A nanobody against methionyl-tRNA formyltransferase

The target is methionyl-tRNA formyltransferase from an unclassified Chloroflexota organism, possibly a single domain of it.

Target sequence: MLGEVLVGWMRGELSPQPQDEAKATYCKPIAKDEGKIDWRLPAVEIWRRVRAFYPWPGSYTRWRGKTLKIIEAAPLTAVTPAKAGEVVALDSGGFGIGSGEGVLDILRVQLAGKQALSAAEFLRGQRDFIGAILPSS

Starting nanobody, numbered sequentially like the target: QVQLQESGGGLVQSGGSLRLSCAASRNLSSLIMMGWYRQAPGNQRELVASINSSGRTAYVDSVKGRFTISRDIAENTVYLQMNSLNPEDTAVYYCKGAEYGKPGDYDYWGKGTQVTVSS

A model of the two together, with the target as the first chain:
């Protein structure tokens, strides 16, 4: 839904019109800051946003002061308590991030200035990531 | 719409095993998340195990190491392998599937299958 509107807006297909106060509607462009993840939302809602904001503006948080883009994720019904934003280990070498309801199972990420990595690859390169609370300065 | 049908319940001795099946009326790949829930008499229905679209699984602590959720996409079926059963596992077991997306979010429930574990 949002992707179709965004593409039209970016190509100029949806232009602002002089507003007739009773009738005018137009789609507002997605602002860059809308891609900032609010971990207090339910995991399903965060997942929808990750899909909707791909590829621009993307969905992101911060890890040690750098932008961490969440490229691919899936919701997971929570069976282990996790705080909103808390990085938790998952089975088979992956990680999830706690949300307002459920855990967001993270599949691919990209740290600013680096190549996109699978979650498992990212973990091997990031000391102290499990247990961190995102966003992190 | 998705219809879910559980099977494989029954009476089993403590320490025994059962395998539950949940057959879906159409392709499981459209379901972002599936799970097994159970309800004992007088209790709320509770999550037992879940599996998401990436194949990631999660379990409640009381069943970890004893139960395994899995799926067979080709057969449109989700399984719950239950080993080392004890009387506290006695409940009606329900399969749940979730289809989240356009035009809306849908949860689907099976009718349940009884599991009874005798001491």
């Amino acid at each position: 839904m949002l992707g179709e509107v965004l593409v039209g807006w970016m190509r100029g297909e949806l232009s602002p019109q002089p507003q007739d106060e009773a009738k005018a509607t137009y789609c507002k462009p997605i602002a860059k800051d809308e891609g900032k993840i609010d971990w207090r939302l339910p995991a399903v809602e965060i997942w929808r946003r990750v899909r909707a904001f791909y590829p621009w503006p993307g969905s992101y948080t911060r890890w040690r002061g750098k932008t961490l883009k969440i490229i691919e994720a899936a919701p997971l019904t929570a069976v282990t308590p996790a705080k909103a934003g808390e990085v938790v280990a998952l089975d088979s070498g992956g990680f999830g991030i706690g949300s307002g309801e459920g855990v967001l199972d993270i599949l691919r990420v990209q740290l600013a200035g680096k190549q996109a990595l699978s979650a498992a690859e990212f973990l091997r390169g990031q000391r102290d990531f499990i247990g961190a609370i995102l966003p992190s300065s | 719409q998705v219809q879910l049908q559980e099977s494989g319940g029954g009476l089993v001795q403590s320490g025994g095993s059962l395998r539950l099946s949940c057959a879906a009326s159409r392709n499981l790949s459209s379901l972002i998340m599936m799970g097994w829930y159970r309800q004992a008499p007088g209790n709320q229905r509770e999550l037992v195990a879940s599996i998401n679209s990436s194949g990631r699984t999660a379990y409640v602590d009381s069943v970890k190491g004893r139960f395994t959720i899995s799926r067979d996409i080709a057969e449109n079926t989700v399984y719950l392998q239950m080993n080392s059963l004890n009387p506290e596992d006695t409940a009606v077991y329900y399969c749940k599937g979730a289809e989240y997306g356009k035009p809306g979010d849908y949860d689907y429930w099976g009718k349940g299958t009884q599991v009874t574990v005798s001491s």

All structures and changes in binding described here are computational predictions, not measurements.

Step 1 applies M33T+S54A+R56T to the starting nanobody, and the modelled interaction gets stronger. In CDR1, M33 lies against target P75, L76 and T77, while the shorter threonine keeps only P75. In CDR2, A54 gives up a hydrogen bond to target D105 but still rests on target L107. T56 loses the arginine's salt bridge to target D105 and its reach to target L90 and D91, yet it hydrogen-bonds to that aspartate and stays against target L76. The lost contacts do not explain the gain. This variant becomes the parent sequence.

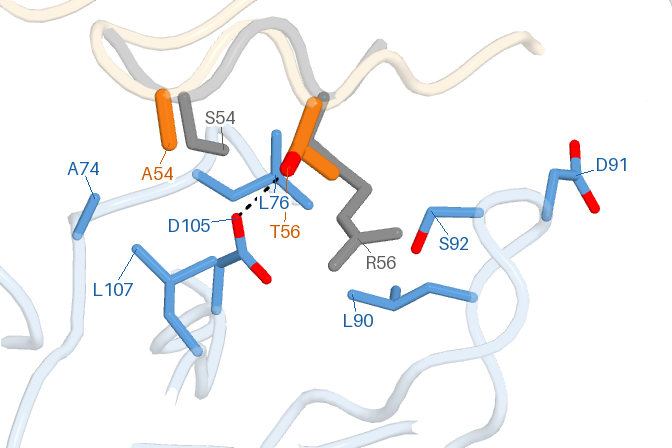
R56T and S54A near target L76, D105 and L107, with old side chains gray, new ones orange and target residues blue. Throughout, dashed lines are the polar contacts of just the one model drawn; the description keeps to bonds found in a majority of the models.

Step 2 tries Y100H+D105Y in CDR3, and the design ranks far lower. In the parent sequence, Y100 leans on target V44 and the binder's D105 forms a salt bridge with target R48. A neutral tyrosine cannot pair charges with arginine, which may matter, but the variant has no reliable placement on the target from which to read new contacts.

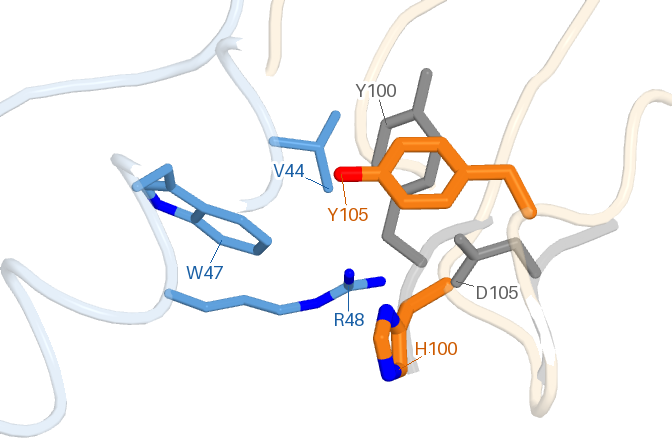
D105Y and Y100H laid onto the parent's pose, with target V44, W47 and R48.

With S50G+A58P+D105T in step 3, the modelled interface deteriorates sharply and the binding position becomes uncertain. Binder S50 and A58 only graze the target around L76 and T77, but glycine loosens a backbone and proline constrains it, so either could disturb CDR2. The threonine also removes the charge that pairs with target R48.

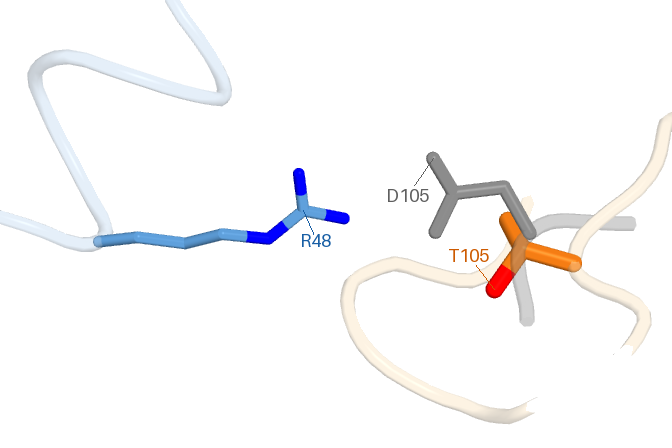
D105T laid onto the parent's pose, beside target R48.

Step 4 introduces T33Y+A54V, and the modelled interaction gets much weaker. Y33 hardly reaches target T77 and leaves target P75, where the threonine sat. V54 adds target A74 to its contact with L107, but the whole nanobody shifts: binder I32 comes off target P75, T56 off target L76 and Y100 off target V44. The added bulk, perhaps chiefly the aromatic ring, seems to push the partners out of register.

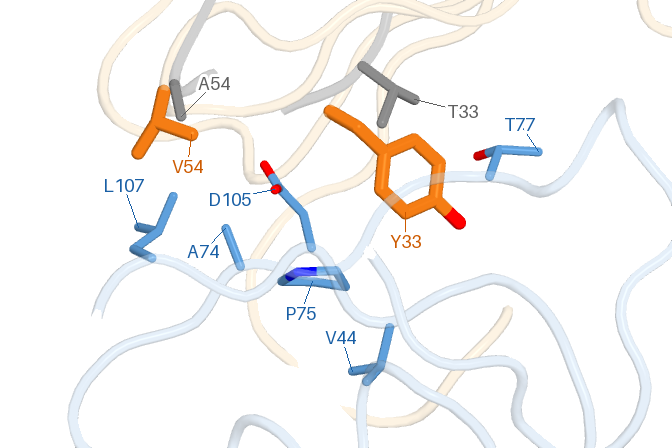
A54V and T33Y with target A74, P75, T77 and L107.

In step 5, I32G+S53E ranks far lower, with no dependable pose. Binder I32 covers target W47 and P75, and glycine has no side chain to fill that hydrophobic space. Meanwhile E53 brings a charge to where serine just brushes target A74. Losing the isoleucine is a plausible cause, though the two changes are not separated.

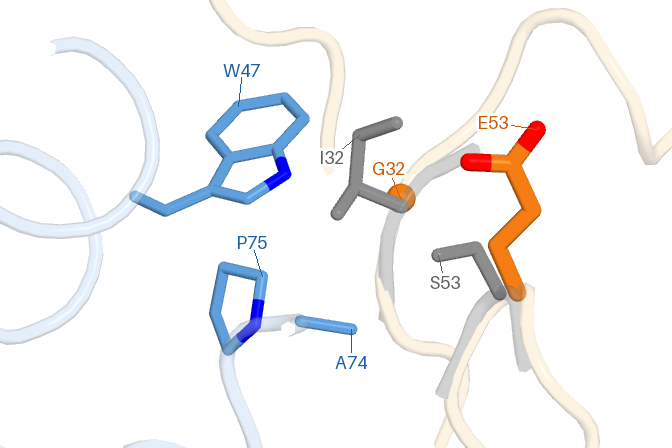
S53E and I32G laid onto the parent's pose, with target W47, A74 and P75.

Step 6 combines A58G+Y59W+D105S, and the modelled interface deteriorates badly, leaving the arrangement of the complex in doubt. Binder A58 and Y59 make only marginal contact, both near target V79. The one firm interaction among the replaced residues is the salt bridge from binder D105 to target R48, which serine cannot form.

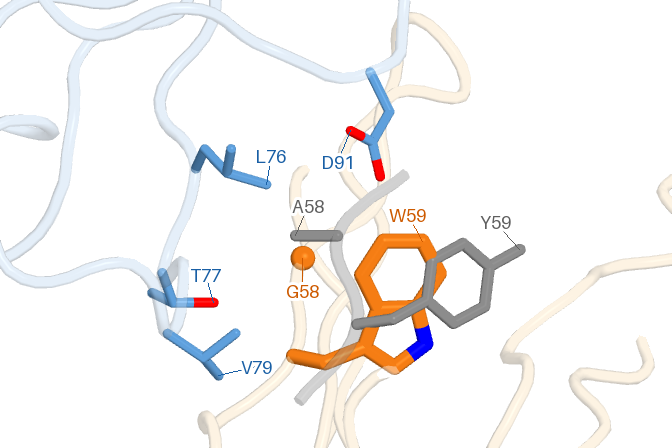
Y59W and A58G with target L76, T77, V79 and D91.

Step 7 makes T56S+Y100R+G101K. The modelled interaction gets much weaker, and no convincing pose emerges. Serine retains the hydroxyl with which T56 bonds to target D105, but lacks its methyl group for packing near target L76. In CDR3, arginine replaces the ring on target V44 and lysine replaces a glycine that skims target R48. Two new positive charges so near that arginine probably meet repulsion.

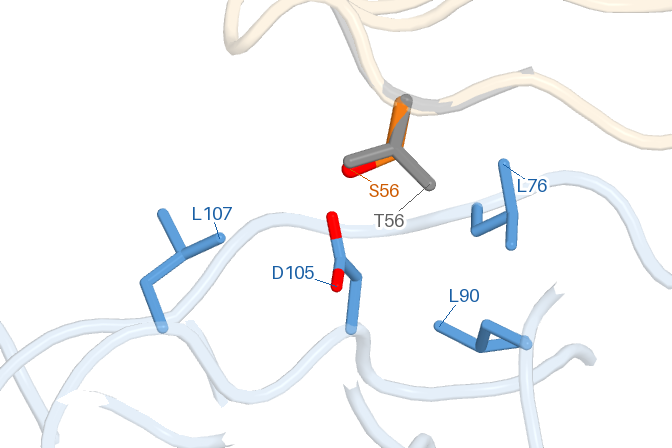
T56S laid onto the parent's pose, with target L76, L90, D105 and L107.

After M34T+A58L in step 8, the design ranks lower. Binder position 34 has no lasting target contact as either residue. L58 settles against target L76 and V79, which alanine scarcely reaches, but binder T33 loses its hold on target P75. The leucine may gain its contacts at another residue's expense, or T34 may alter how CDR1 is supported.

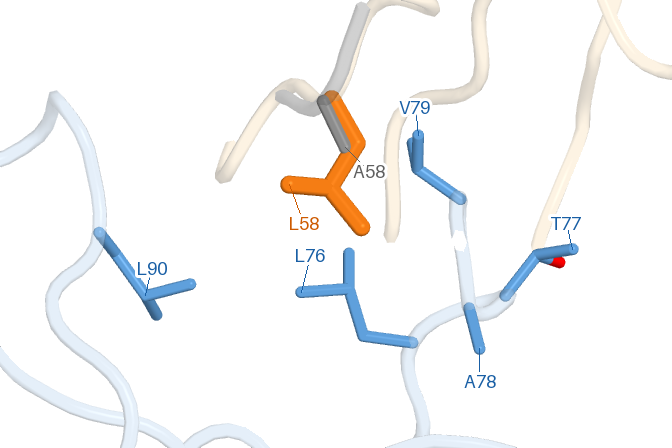
A58L with target L76, T77, A78 and V79.

Step 9 tests Y59E+Y100I, and the modelled interface deteriorates greatly, with no trustworthy placement. E59 puts a negative charge where tyrosine lightly touches target V79 and the acidic D91. I100 is still hydrophobic, but has a very different shape from the ring that meets target V44. Either change could be responsible.

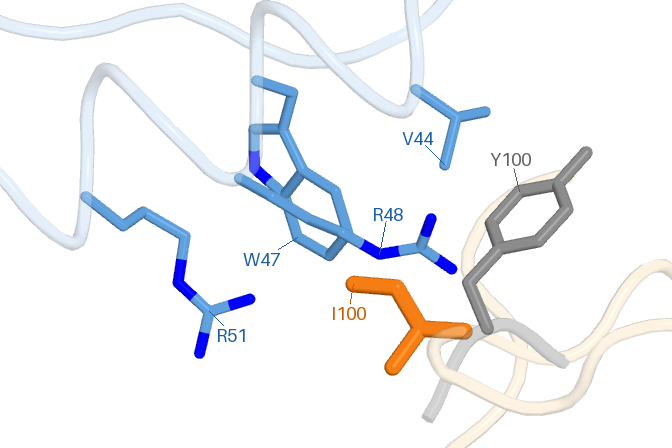
Y100I laid onto the parent's pose, with target V44, W47, R48 and R51.

Step 10 brings L28I+A98H+Y100D, and the modelled interaction gets stronger. Binder position 28 stays away from the target, and H98 makes only a glancing contact with target V44. D100 trades the tyrosine's contact with V44 for packing on target W47 and a salt bridge to target R48, while binder T33 slips off target P75. A second carboxylate facing this basic helix is the likeliest source of the gain, although it is not tested alone. All three changes enter the parent sequence.

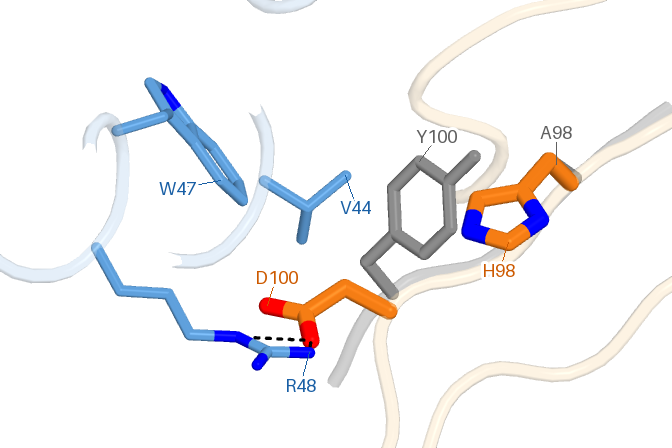
Y100D and A98H with target V44, W47 and R48.

In step 11, S53R+A54R ranks lower. R53 extends to target W47, where serine only brushes target A74, and R54 lies on target L107 as the alanine does. More contact is therefore no guarantee of a better prediction. Long charged side chains may be costly to confine against these largely nonpolar residues.

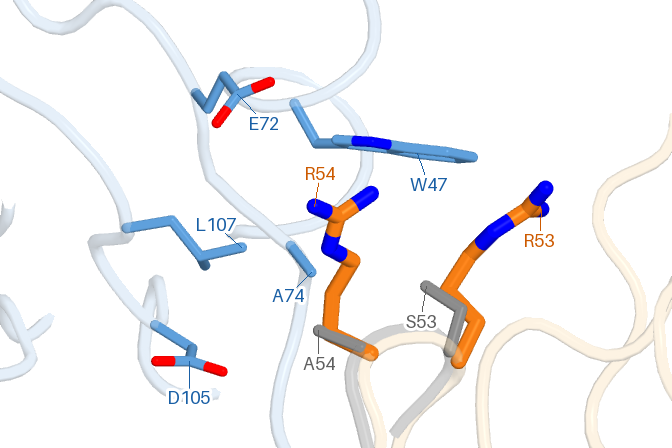
A54R and S53R with target W47, E72, A74 and L107.

With T33I+S50A in step 12, the modelled interface improves. In this parent, T33 has only faint contact with target P75, L76 and T77, whereas I33 sits properly against P75 and L76. Exchanging a hydroxyl for hydrocarbon suits these nonpolar partners and probably helps. A50, like the serine, remains at the fringe of target L76 and T77, and binder T56 loses its contact with L76. Both changes pass into the parent sequence.

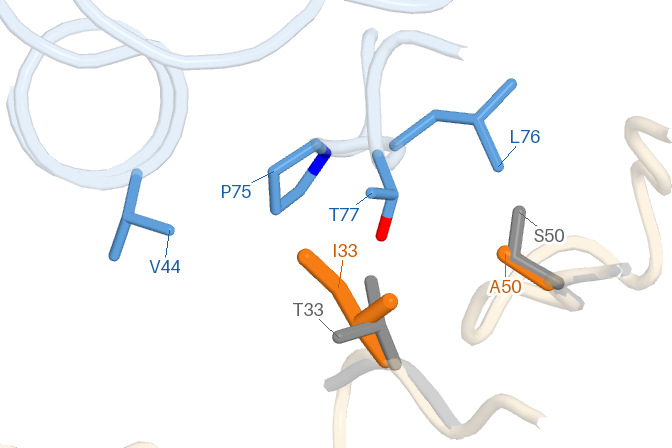
T33I and S50A with target P75, L76 and T77.

Step 13 applies A54R+T56I+H98T, and the modelled interaction gets far weaker. R54 spreads over target A74 as well as L107, and T98 loses the histidine's light touch on target V44. I56 lies against target S92 and D105 but cannot supply the threonine's hydrogen bond. Covering a carboxylate with hydrocarbon while removing one of its polar partners is a likely penalty.

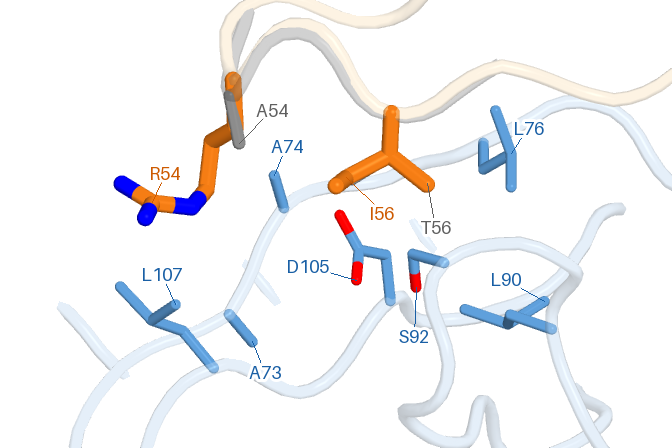
T56I and A54R with target A74, S92, D105 and L107.

Step 14, I51A+A58L+D100F, ranks much lower. A51 loses the isoleucine's slight contact with target L76. Binder A58 now packs against target L76 and V79, and leucine moves that contact to T77, A78 and V79. F100 touches target V44, W47 and R48, but gives up the salt bridges that D100 makes in this parent to both R48 and R51 of the target. Charge pairing appears to be worth more here than aromatic surface, though the other changes may contribute.

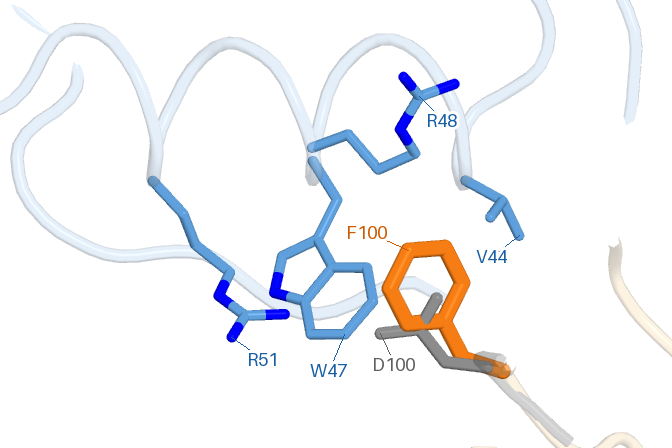
D100F with target V44, W47, R48 and R51.

Step 15 introduces I32L+N52L+D105Y, and the modelled interface deteriorates severely, with no well-defined pose. Binder N52 rests on target L76 and hydrogen-bonds to both the backbone of target P75 and target D105. A leucine side chain can make neither bond. The variant also reshapes binder residue 32, which now meets target V44 and W47, and removes the salt bridge from binder D105 to target R48.

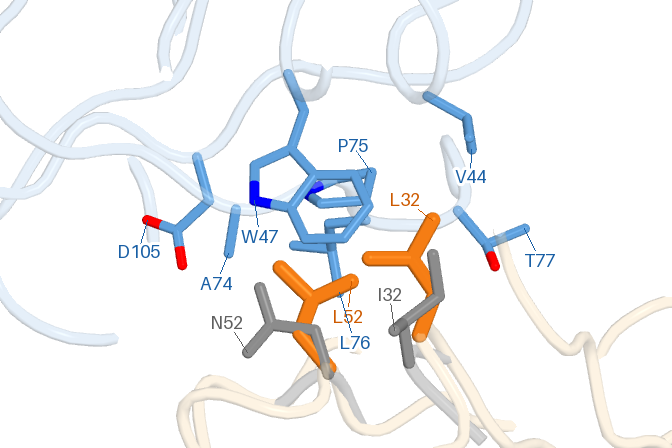
N52L and I32L laid onto the parent's pose, with target V44, W47, P75 and D105.

In step 16, I33L+S53T ranks about the same, and the parent sequence is kept. L33 covers target P75 and L76 just as isoleucine does, and T53 grazes target A74 like the serine. Position 33 thus seems to accept either aliphatic shape.

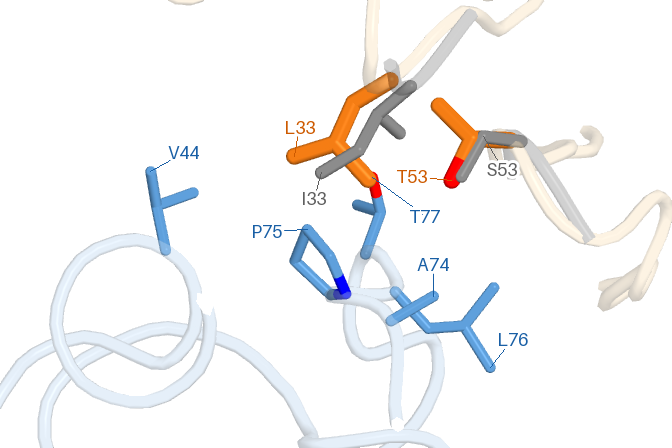
I33L and S53T with target A74, P75 and L76.

Step 17 tries I32H+N52D+D100N. The modelled interaction gets much weaker, and the nanobody cannot be placed with confidence. Histidine is a more polar partner for target V44 and W47 than isoleucine. D52 loses the amide's ability to donate hydrogen bonds and sets a negative charge by target D105, while N100 removes the charge facing target R48 and R51. These last two changes preserve size, which suggests that shape alone is not enough.

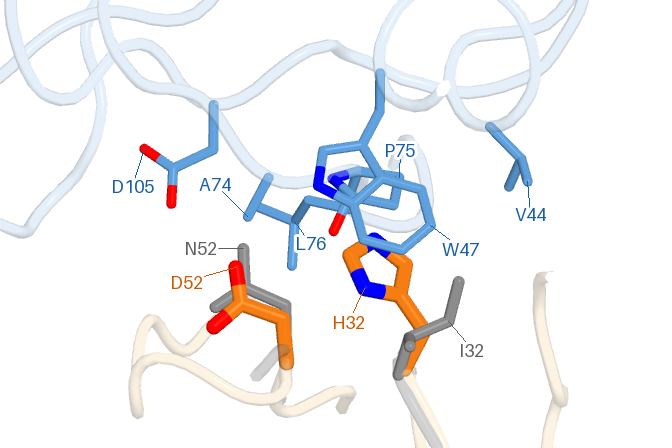
N52D and I32H laid onto the parent's pose, with target V44, W47, P75 and D105.

Step 18 makes I32F+N52H+H98M, and the design ranks far lower, without a reliable pose. Rings replace both the isoleucine on target V44 and W47 and the asparagine bonded to target P75 and D105, and they may not fit. M98 replaces a histidine that scarcely meets target V44. The individual effects cannot be told apart.

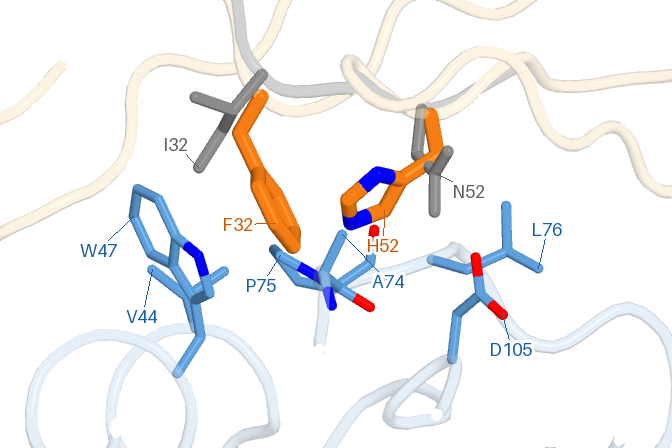
I32F and N52H laid onto the parent's pose, with target V44, W47, P75 and D105.

The best design overall is the parent sequence from step 12, which ranks far higher than the start and has a confidently predicted interface. Relative to the start it carries L28I+M33I+S50A+S54A+R56T+A98H+Y100D.

Final sequence: QVQLQESGGGLVQSGGSLRLSCAASRNISSLIIMGWYRQAPGNQRELVAAINSAGTTAYVDSVKGRFTISRDIAENTVYLQMNSLNPEDTAVYYCKGHEDGKPGDYDYWGKGTQVTVSS

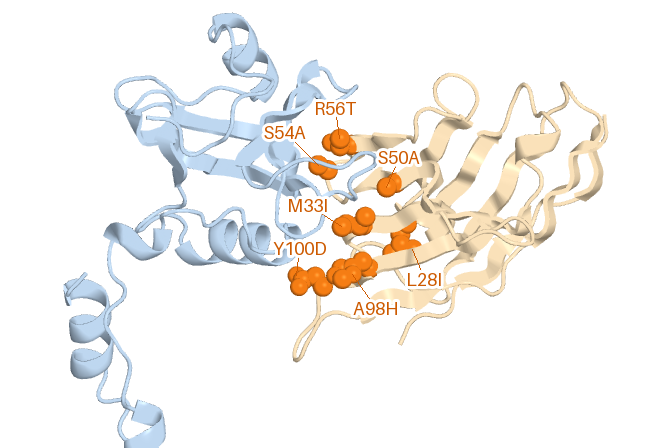
The whole final complex, with the target pale blue, the binder pale orange and side chains that differ from the start as orange spheres.

The predictions favor a binder that matches three features of this target. The basic helix wants acidic side chains: binder D100 pairs with target R48 and R51, and binder D105 with R48. The nonpolar surface wants modest aliphatic ones: I32 on target V44 and W47, isoleucine or leucine at 33 on target P75 and L76, A54 on target L107, A58 on target L76 and V79, and framework L47 on target T77 and V79. Target D105 wants compact hydrogen-bond donors, supplied by binder N52 and T56, with N52 also bonding to the backbone of target P75.

The predictions argue against replacing binder I32, N52 or D105, since every variant that does so ranks far lower. They also disfavor positive charge in CDR3 near target R48, an aromatic ring at binder position 33, larger side chains at 54 and 58, and a purely hydrophobic one at 56. Because every step combines changes, these preferences are inferred from patterns across variants and are not established for any single residue.